Biochemist: The target is a conserved phage C-terminal domain-containing protein from Sporosarcina, possibly just one domain of it.

Target sequence: MTAESPQEEVQIAPSTEGKMPLAITKEVKSIKKNLVENDLDVVSVIEYLNDIANKQFKASSKATARLVKGRFSEGYTVADCKKAIDTKAKNWLDDPHWQKYLRPSTLFNATNFENYLEESRAVTCQKAVHQSHSN

Starting binder: NLLRRIRRQIRQLEGFSDDDFAANIAILMHENRGSPAAIRVLRRALRRNRRRARARRAAGLPAPQ

The predicted pose of the binder on its target:
């Protein structure tokens, strides 16, 4: 019942392979595990944050790496992390009180990150409507 | 349920450093500033964490990472 099947295709089809043997499913899990252990992606996210917020957070910090890797294990990407950083930097970087909250523990805890990424989508939708009217 | 969500978010902050805990509580208080009940829960959590931090320092214990 729940054991199987998505013979429906699929939709994982773009990932590696429509309906593939069970060995392929395990390879997808290994790739996600490697991505979670990929310190280069954590470095990329934290260096982006440091550059935007003028900070010196260490990607090698265990607490920081755990937060960012947690988001990767949920299927989010480096690009998603950068969108969350950009969105909150728009709100907080110009405010001397709020700029100190541009930090990994606020941006990348599971609940906040999801909210901030959703916030970036609302702004994009609003801009698209505005640009249409400007033409 | 707002208060249940707020209490879950506070639990997710356990183990953070004292500075990270306070920063996250401040964000939650700002986001929920229209709910006096949420503010009371958040203020209580912050005071509890400050008391724990003071007790750790008085006992010579290390701060959480």
């Amino acid at each position: 019942m729940t054991a199987e099947s998505p013979q429906e295709e699929v939709q994982i089809a773009p990932s590696t392979e429509g309906k593939m043997p069970l060995a392929i499913t395990k390879e997808v899990k290994s790739i996600k595990k490697n991505l979670v252990e990929n310190d280069l992606d954590v470095v990329s996210v934290i260096e982006y944050l440091n550059d935007i917020a003028n900070k010196q957070f260490k990607a090698s910090s265990k607490a920081t790496a755990r937060l960012v890797k947690g988001r990767f294990s949920e299927g989010y990407t480096v690009a998603d992390c950068k969108k969350a950083i950009d969105t909150k930097a728009k709100n907080w970087l110009d405010d001397p009180h709020w700029q100190k909250y541009l930090r990994p523990s606020t941006l990348f805890n599971a609940t906040n990150f999801e909210n901030y990424l959703e916030e970036s989508r609302a702004v994009t939708c609003q801009k698209a409507v505005h640009q249409s009217h400007s033409n | 349920n707002l208060l249940r969500r707020i209490r879950r978010q506070i639990r997710q902050l356990e183990g953070f450093s004292d500075d990270d805990f306070a920063a996250n509580i401040a964000i939650l208080m700002h986001e929920n500033r229209g709910s006096p009940a949420a503010i009371r829960v958040l203020r209580r959590a912050l005071r509890r964490n400050r008391r724990r931090a003071r007790a750790r320092r008085a006992a010579g214990l290390p701060a959480p990472q």

Structural biologist: Every structure and binding effect discussed here is computed rather than measured.

Biochemist: What happens with histidine in place of the binder's Gln65?

Structural biologist: This terminal loop residue only grazes the target's Ala63. Predicted binding is about unchanged, so the starting design remains the running best. Histidine finds no lasting partner, suggesting that the tail contributes little.

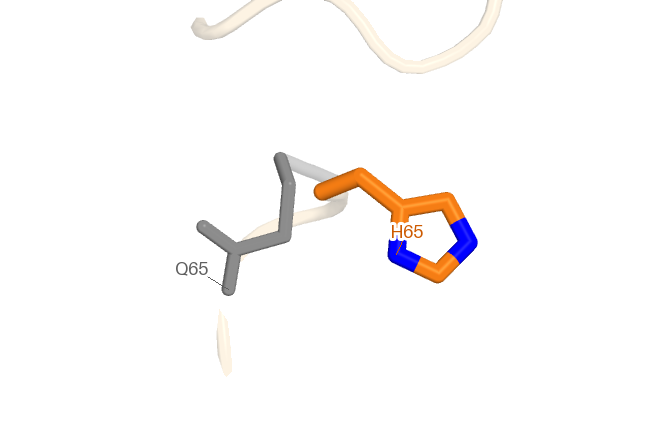
Histidine in place of Gln65, with no target residue near enough to draw; close-ups show old side chains gray, new ones orange and target residues blue. Dashes in these pictures mark polar contacts in a single prediction; some don't hold up in repeat predictions, and the text doesn't count them.

Biochemist: And glutamate in place of Ala23, on the binder's second helix?

Structural biologist: Alanine rests against the target's Tyr101. The mutant is predicted to bind more tightly and becomes the running best. Glutamate keeps that packing, hydrogen-bonds to Tyr101 and forms a salt bridge with the target's Lys100, so a negative charge seems to suit this patch. The binder also shifts, trading some hydrogen bonds and pairing its Arg8 with the target's Glu74, though near the like-charged Arg71. The benefit may therefore be partly indirect.

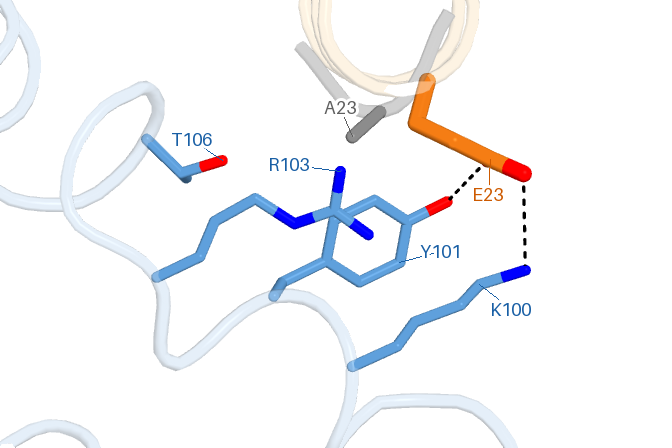
Glutamate in place of Ala23, with target Lys100, Tyr101, Arg103 and Thr106.

Biochemist: What about asparagine in place of Phe16, in the loop after the binder's first helix?

Structural biologist: The ring lies against the target's Ala63, Thr64, Leu67 and Ser105. This mutant is predicted to bind much more weakly, with no reliable placement on the target. A small polar amide probably cannot replace a broad nonpolar ring.

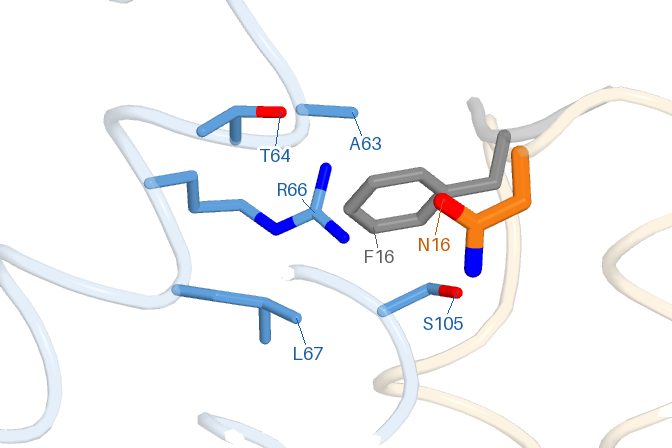
Asparagine in place of Phe16, overlaid on the earlier pose, with target Ala63, Thr64, Leu67 and Ser105.

Biochemist: Methionine in place of Phe16?

Structural biologist: It replaces the same ring packing, and is also predicted to bind far more weakly. No trustworthy arrangement emerges. Methionine is nonpolar but flexible, so the site may need the ring's shape as well as its greasiness.

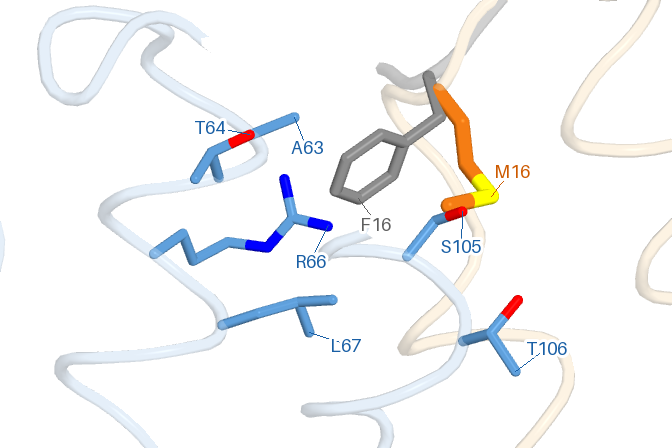
Methionine in place of Phe16, overlaid on the earlier pose, with target Ala63, Thr64, Leu67 and Ser105.

Biochemist: How does arginine fare in place of Gln12, on the binder's first helix?

Structural biologist: Glutamine packs against the target's Leu67 and Asn109 and hydrogen-bonds to Arg71 and the Ala110 backbone, while its own backbone bonds to Arg66. The mutant is predicted to bind much more weakly, and its position is uncertain. In this version of the interface, putting a positive charge by Arg71 may be costly.

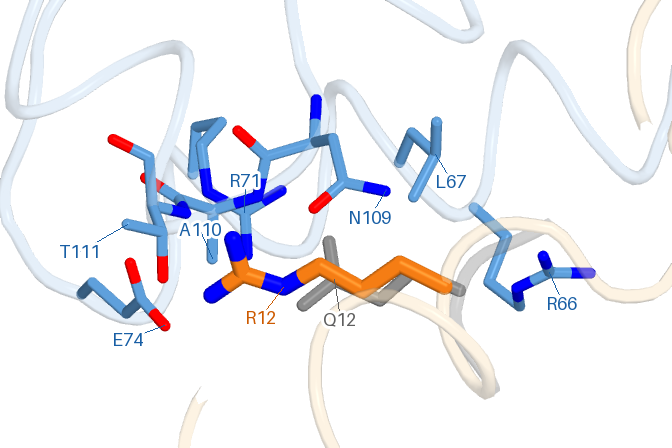
Arginine in place of Gln12, overlaid on the earlier pose, with target Arg66, Leu67, Arg71 and Ala110.

Biochemist: Asparagine in place of Glu31, on the binder's second helix?

Structural biologist: Glutamate just brushes the target's Asn112. Predicted to bind more tightly, this mutant takes over as the running best. Asparagine has no steady partner here, while the binder's Glu23 gains a salt bridge with the target's Arg103 and loses its hydrogen bond to Tyr101. The contacts at position 31 don't explain the gain.

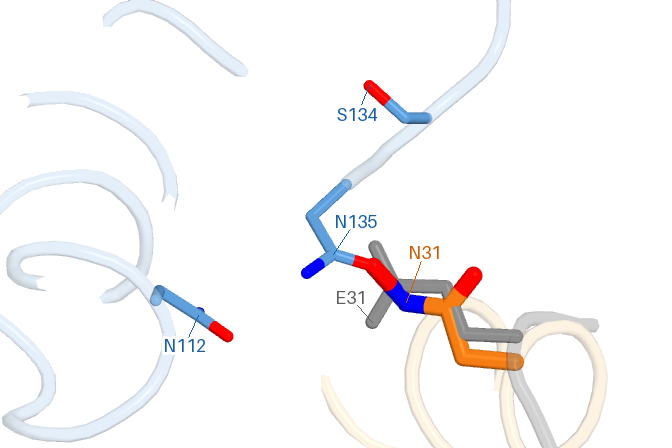
Asparagine in place of Glu31, with target Asn112, Ser134 and Asn135.

Biochemist: What does asparagine do in place of Gln12?

Structural biologist: Glutamine now touches the target's Leu67 and Asn109 and hydrogen-bonds to the Ala110 backbone. The mutant is predicted to bind far more weakly, with no dependable binding geometry. Asparagine offers the same amide on a chain one carbon shorter, so it probably lacks the reach.

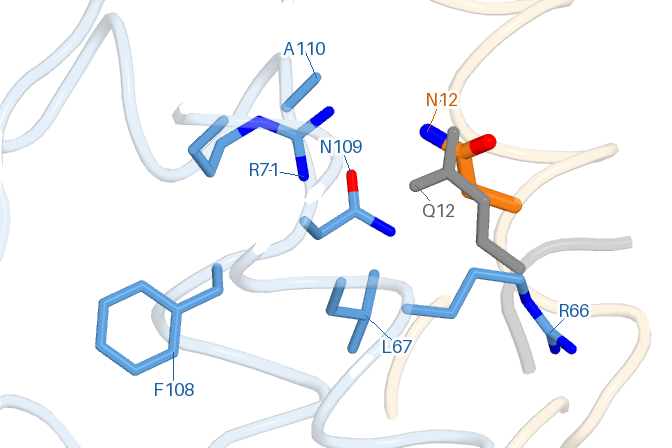
Asparagine in place of Gln12, with target Leu67, Asn109 and Ala110.

Biochemist: And valine in place of Ile27, on the binder's second helix?

Structural biologist: Isoleucine sits against the target's Trp98 and Tyr101. With valine, the design is predicted to bind much more weakly and cannot be placed with confidence. Isoleucine's extra carbon may be needed to fill the space against those aromatic rings.

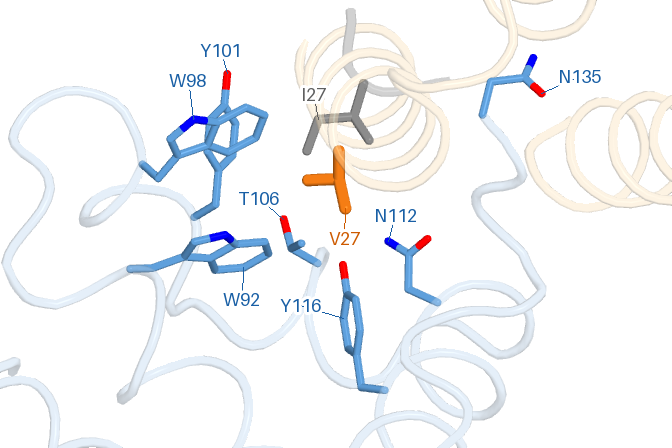
Valine in place of Ile27, with target Trp98, Tyr101 and Thr106.

Biochemist: Threonine in place of Gln9, on the binder's first helix?

Structural biologist: Glutamine packs against the target's Asn109 and Thr111 and hydrogen-bonds to Asn109 and Asn112. The mutant is predicted to bind more tightly and is carried forward as the running best. Threonine keeps the packing but hydrogen-bonds to Thr111's side chain and backbone instead. The binder's Arg5 also settles against the target's Ala110 and Thr111, although some contacts around binder positions 12 to 16 lapse. A short hydroxyl-bearing side chain may let the helix fit this target loop more snugly.

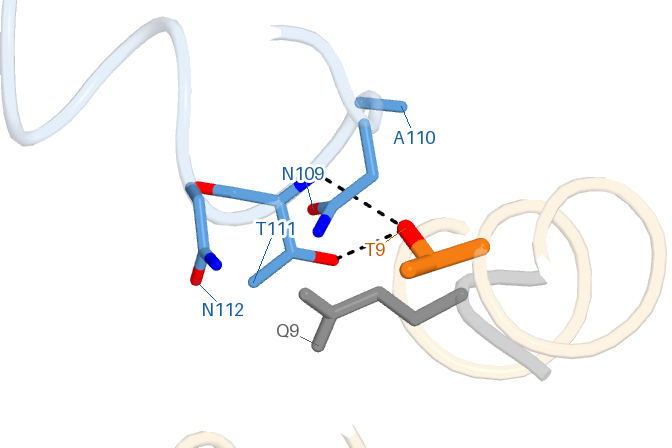
Threonine in place of Gln9, with target Asn109, Ala110, Thr111 and Asn112.

Biochemist: How about valine in place of Phe16?

Structural biologist: The ring now covers the target's Ala63, Leu67 and Ser105. This mutant is predicted to bind much more weakly. Valine only skims Ala63 and Ser105, and both it and the binder's Gln12 lose touch with Leu67. It is probably too small to span the patch.

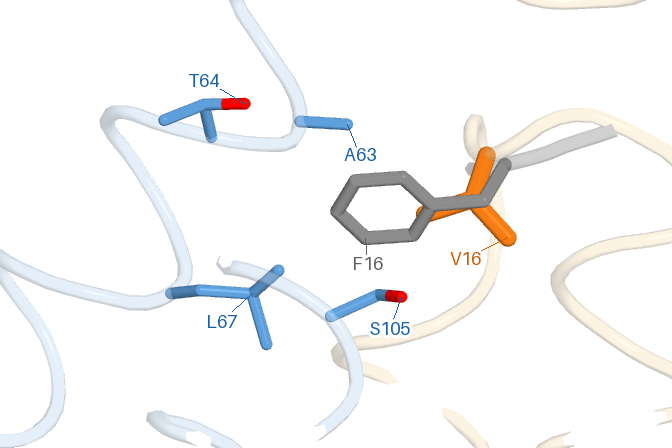
Valine in place of Phe16, with target Ala63, Thr64, Leu67 and Ser105.

Biochemist: Phenylalanine in place of Thr9?

Structural biologist: Threonine packs against the target's Asn109 and Thr111 and hydrogen-bonds to the latter. The mutant is predicted to bind far more weakly. The ring touches only Asn109, and the binder's Arg5 loses its hold on the target's Ala110 and Thr111. Bulk without a hydroxyl likely spoils the close polar fit.

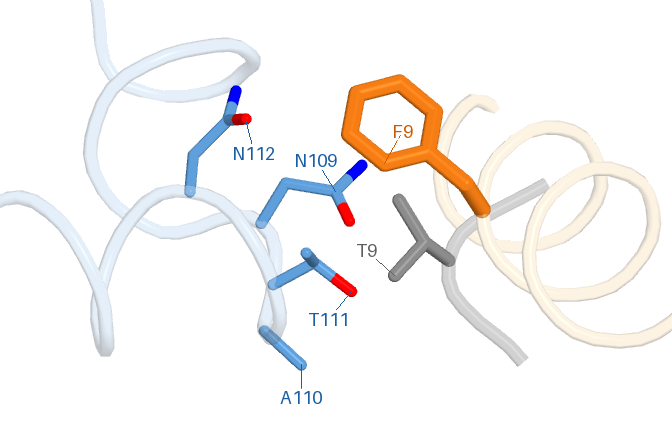
Phenylalanine in place of Thr9, with target Asn109, Ala110, Thr111 and Asn112.

Biochemist: What about asparagine in place of Gly15, at the end of the binder's first helix?

Structural biologist: Glycine makes only glancing contact with the target's Ala63. Predicted binding hardly changes, and the running best stands. Asparagine merely brushes the target's Ala63 and Arg66, so there seems to be room but little to gain.

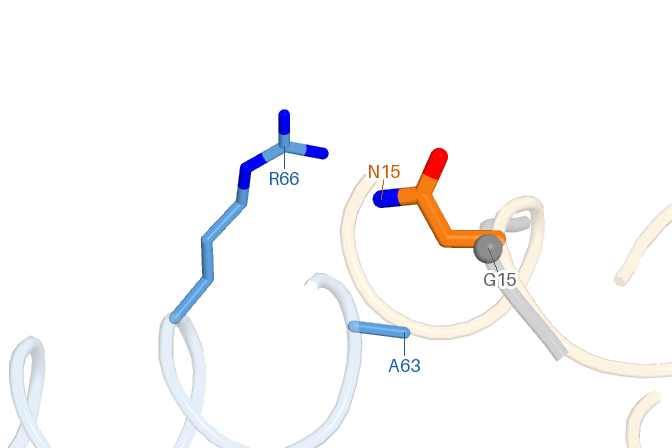
Asparagine in place of Gly15, with target Ala63 and Arg66.

Biochemist: And arginine in place of Gln12, now with Thr9 and Asn31 in the binder?

Structural biologist: Glutamine here packs against the target's Leu67 and hydrogen-bonds to the Ala110 backbone. The mutant is predicted to bind about as tightly as the running best, which keeps its place. Arginine gives up that bond but lies along the target's Arg66 and Leu67. Its length may preserve enough packing, and this time there is no hydrogen bond to Arg71 to lose. A mutation's effect can depend on the rest of the design.

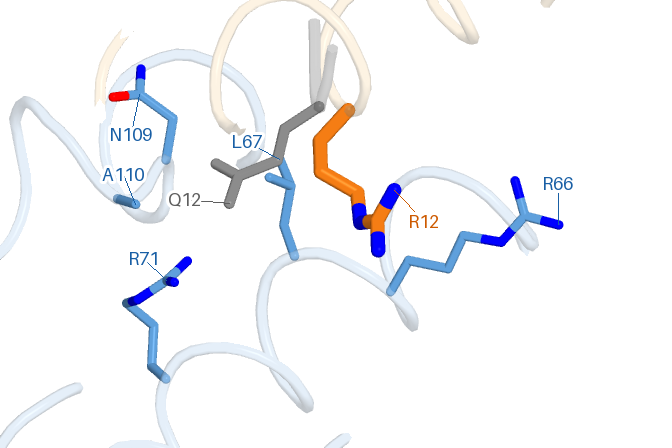
Arginine in place of Gln12, with target Arg66, Leu67, Arg71 and Ala110.

Biochemist: Leucine in place of Phe16?

Structural biologist: The ring still spans the target's Ala63, Leu67 and Ser105. With leucine, the binder is predicted to bind much more weakly and has no convincing placement. Taken with methionine and valine, this suggests that a large, flat surface matters.

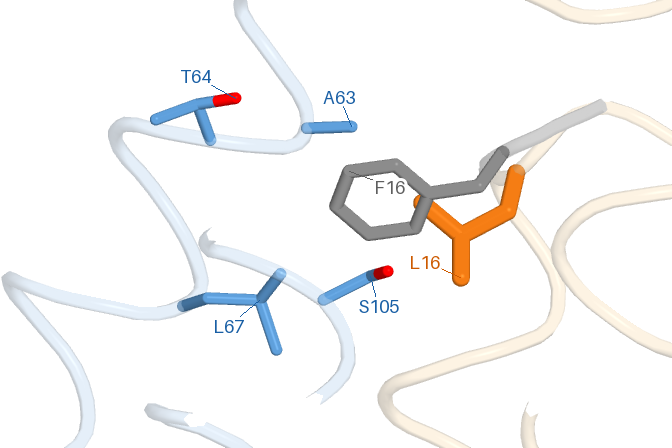
Leucine in place of Phe16, with target Ala63, Thr64, Leu67 and Ser105.

Biochemist: What happens with tyrosine in place of His30, on the binder's second helix?

Structural biologist: Histidine scarcely reaches the target's Asn135. Predicted binding stays about level, so the mutation is not kept. Tyrosine does pack against Asn135, but that is the target chain's last residue and may be too mobile to offer much.

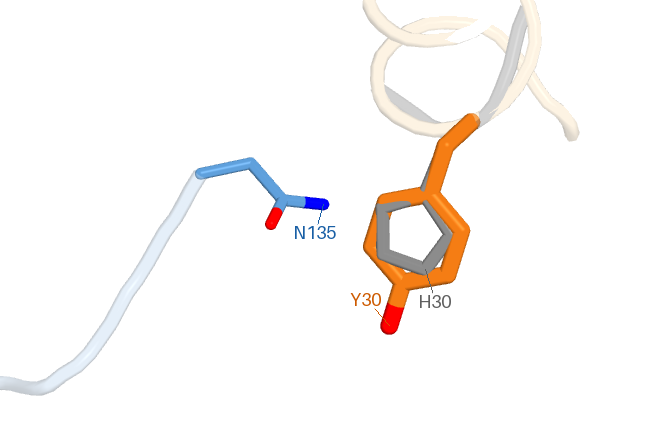
Tyrosine in place of His30, with target Asn135.

Biochemist: And threonine in place of Leu13, on the binder's first helix?

Structural biologist: Leucine leans on the target's Ser105. The mutant is predicted to bind more weakly. Threonine only grazes the target's Asn109, and the binder's Arg5 loses its contacts with Ala110 and Thr111. Leucine's bulk may help hold the helix in position.

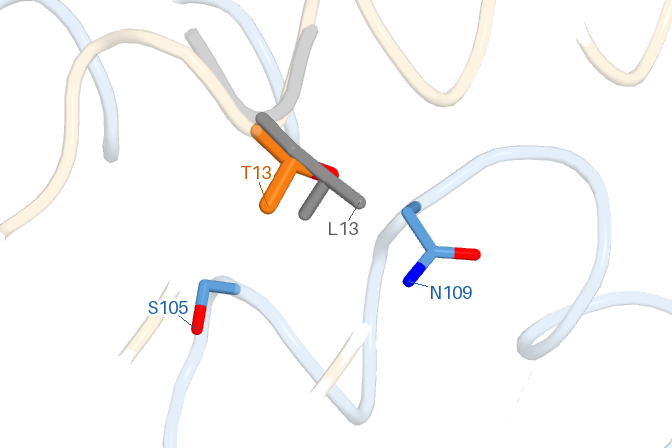
Threonine in place of Leu13, with target Ser105 and Asn109.

Biochemist: Which design comes out best overall?

Structural biologist: The one with glutamate in place of Ala23, asparagine in place of Glu31 and threonine in place of Gln9. It is predicted to bind much more tightly than the starting design, with a confidently modelled interface.

Final binder: NLLRRIRRTIRQLEGFSDDDFAENIAILMHNNRGSPAAIRVLRRALRRNRRRARARRAAGLPAPQ

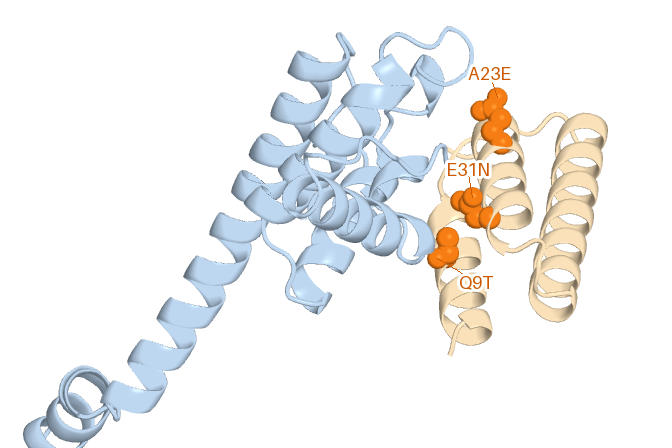
The final complex, with the target pale blue, the binder pale orange and side chains that differ from the start as orange spheres.

Biochemist: So what does this target want from a binder?

Structural biologist: The predictions favor well-fitted nonpolar side chains: binder Phe16 against the target's Ala63, Leu67 and Ser105, Ile27 against Trp98 and Tyr101, and Leu13 against Ser105.

Around them, they favor a small hydroxyl-bearing residue at binder position 9 for the target's Thr111, a long side chain such as glutamine at 12 to reach Leu67, and glutamate at 23 for Lys100 and Arg103. Asparagine is preferred to glutamate at 31 and hydrogen-bonds to the target's Asn135 in the final model, though the reason for its benefit remains unclear.

The binder's Arg5, Arg8 and Asp20 form modelled salt bridges with the target's Glu114, Glu74 and Arg103, respectively, and its Asn24 hydrogen-bonds to Ser105 and Thr106, but none of these was varied. Binder positions 15, 30 and 65 seem tolerant of the mutations tried.

The predictions argue against losing the ring at 16, shortening the side chains at 12, 13 or 27, and placing a bulky ring at 9. Arginine at 12 is at best neutral.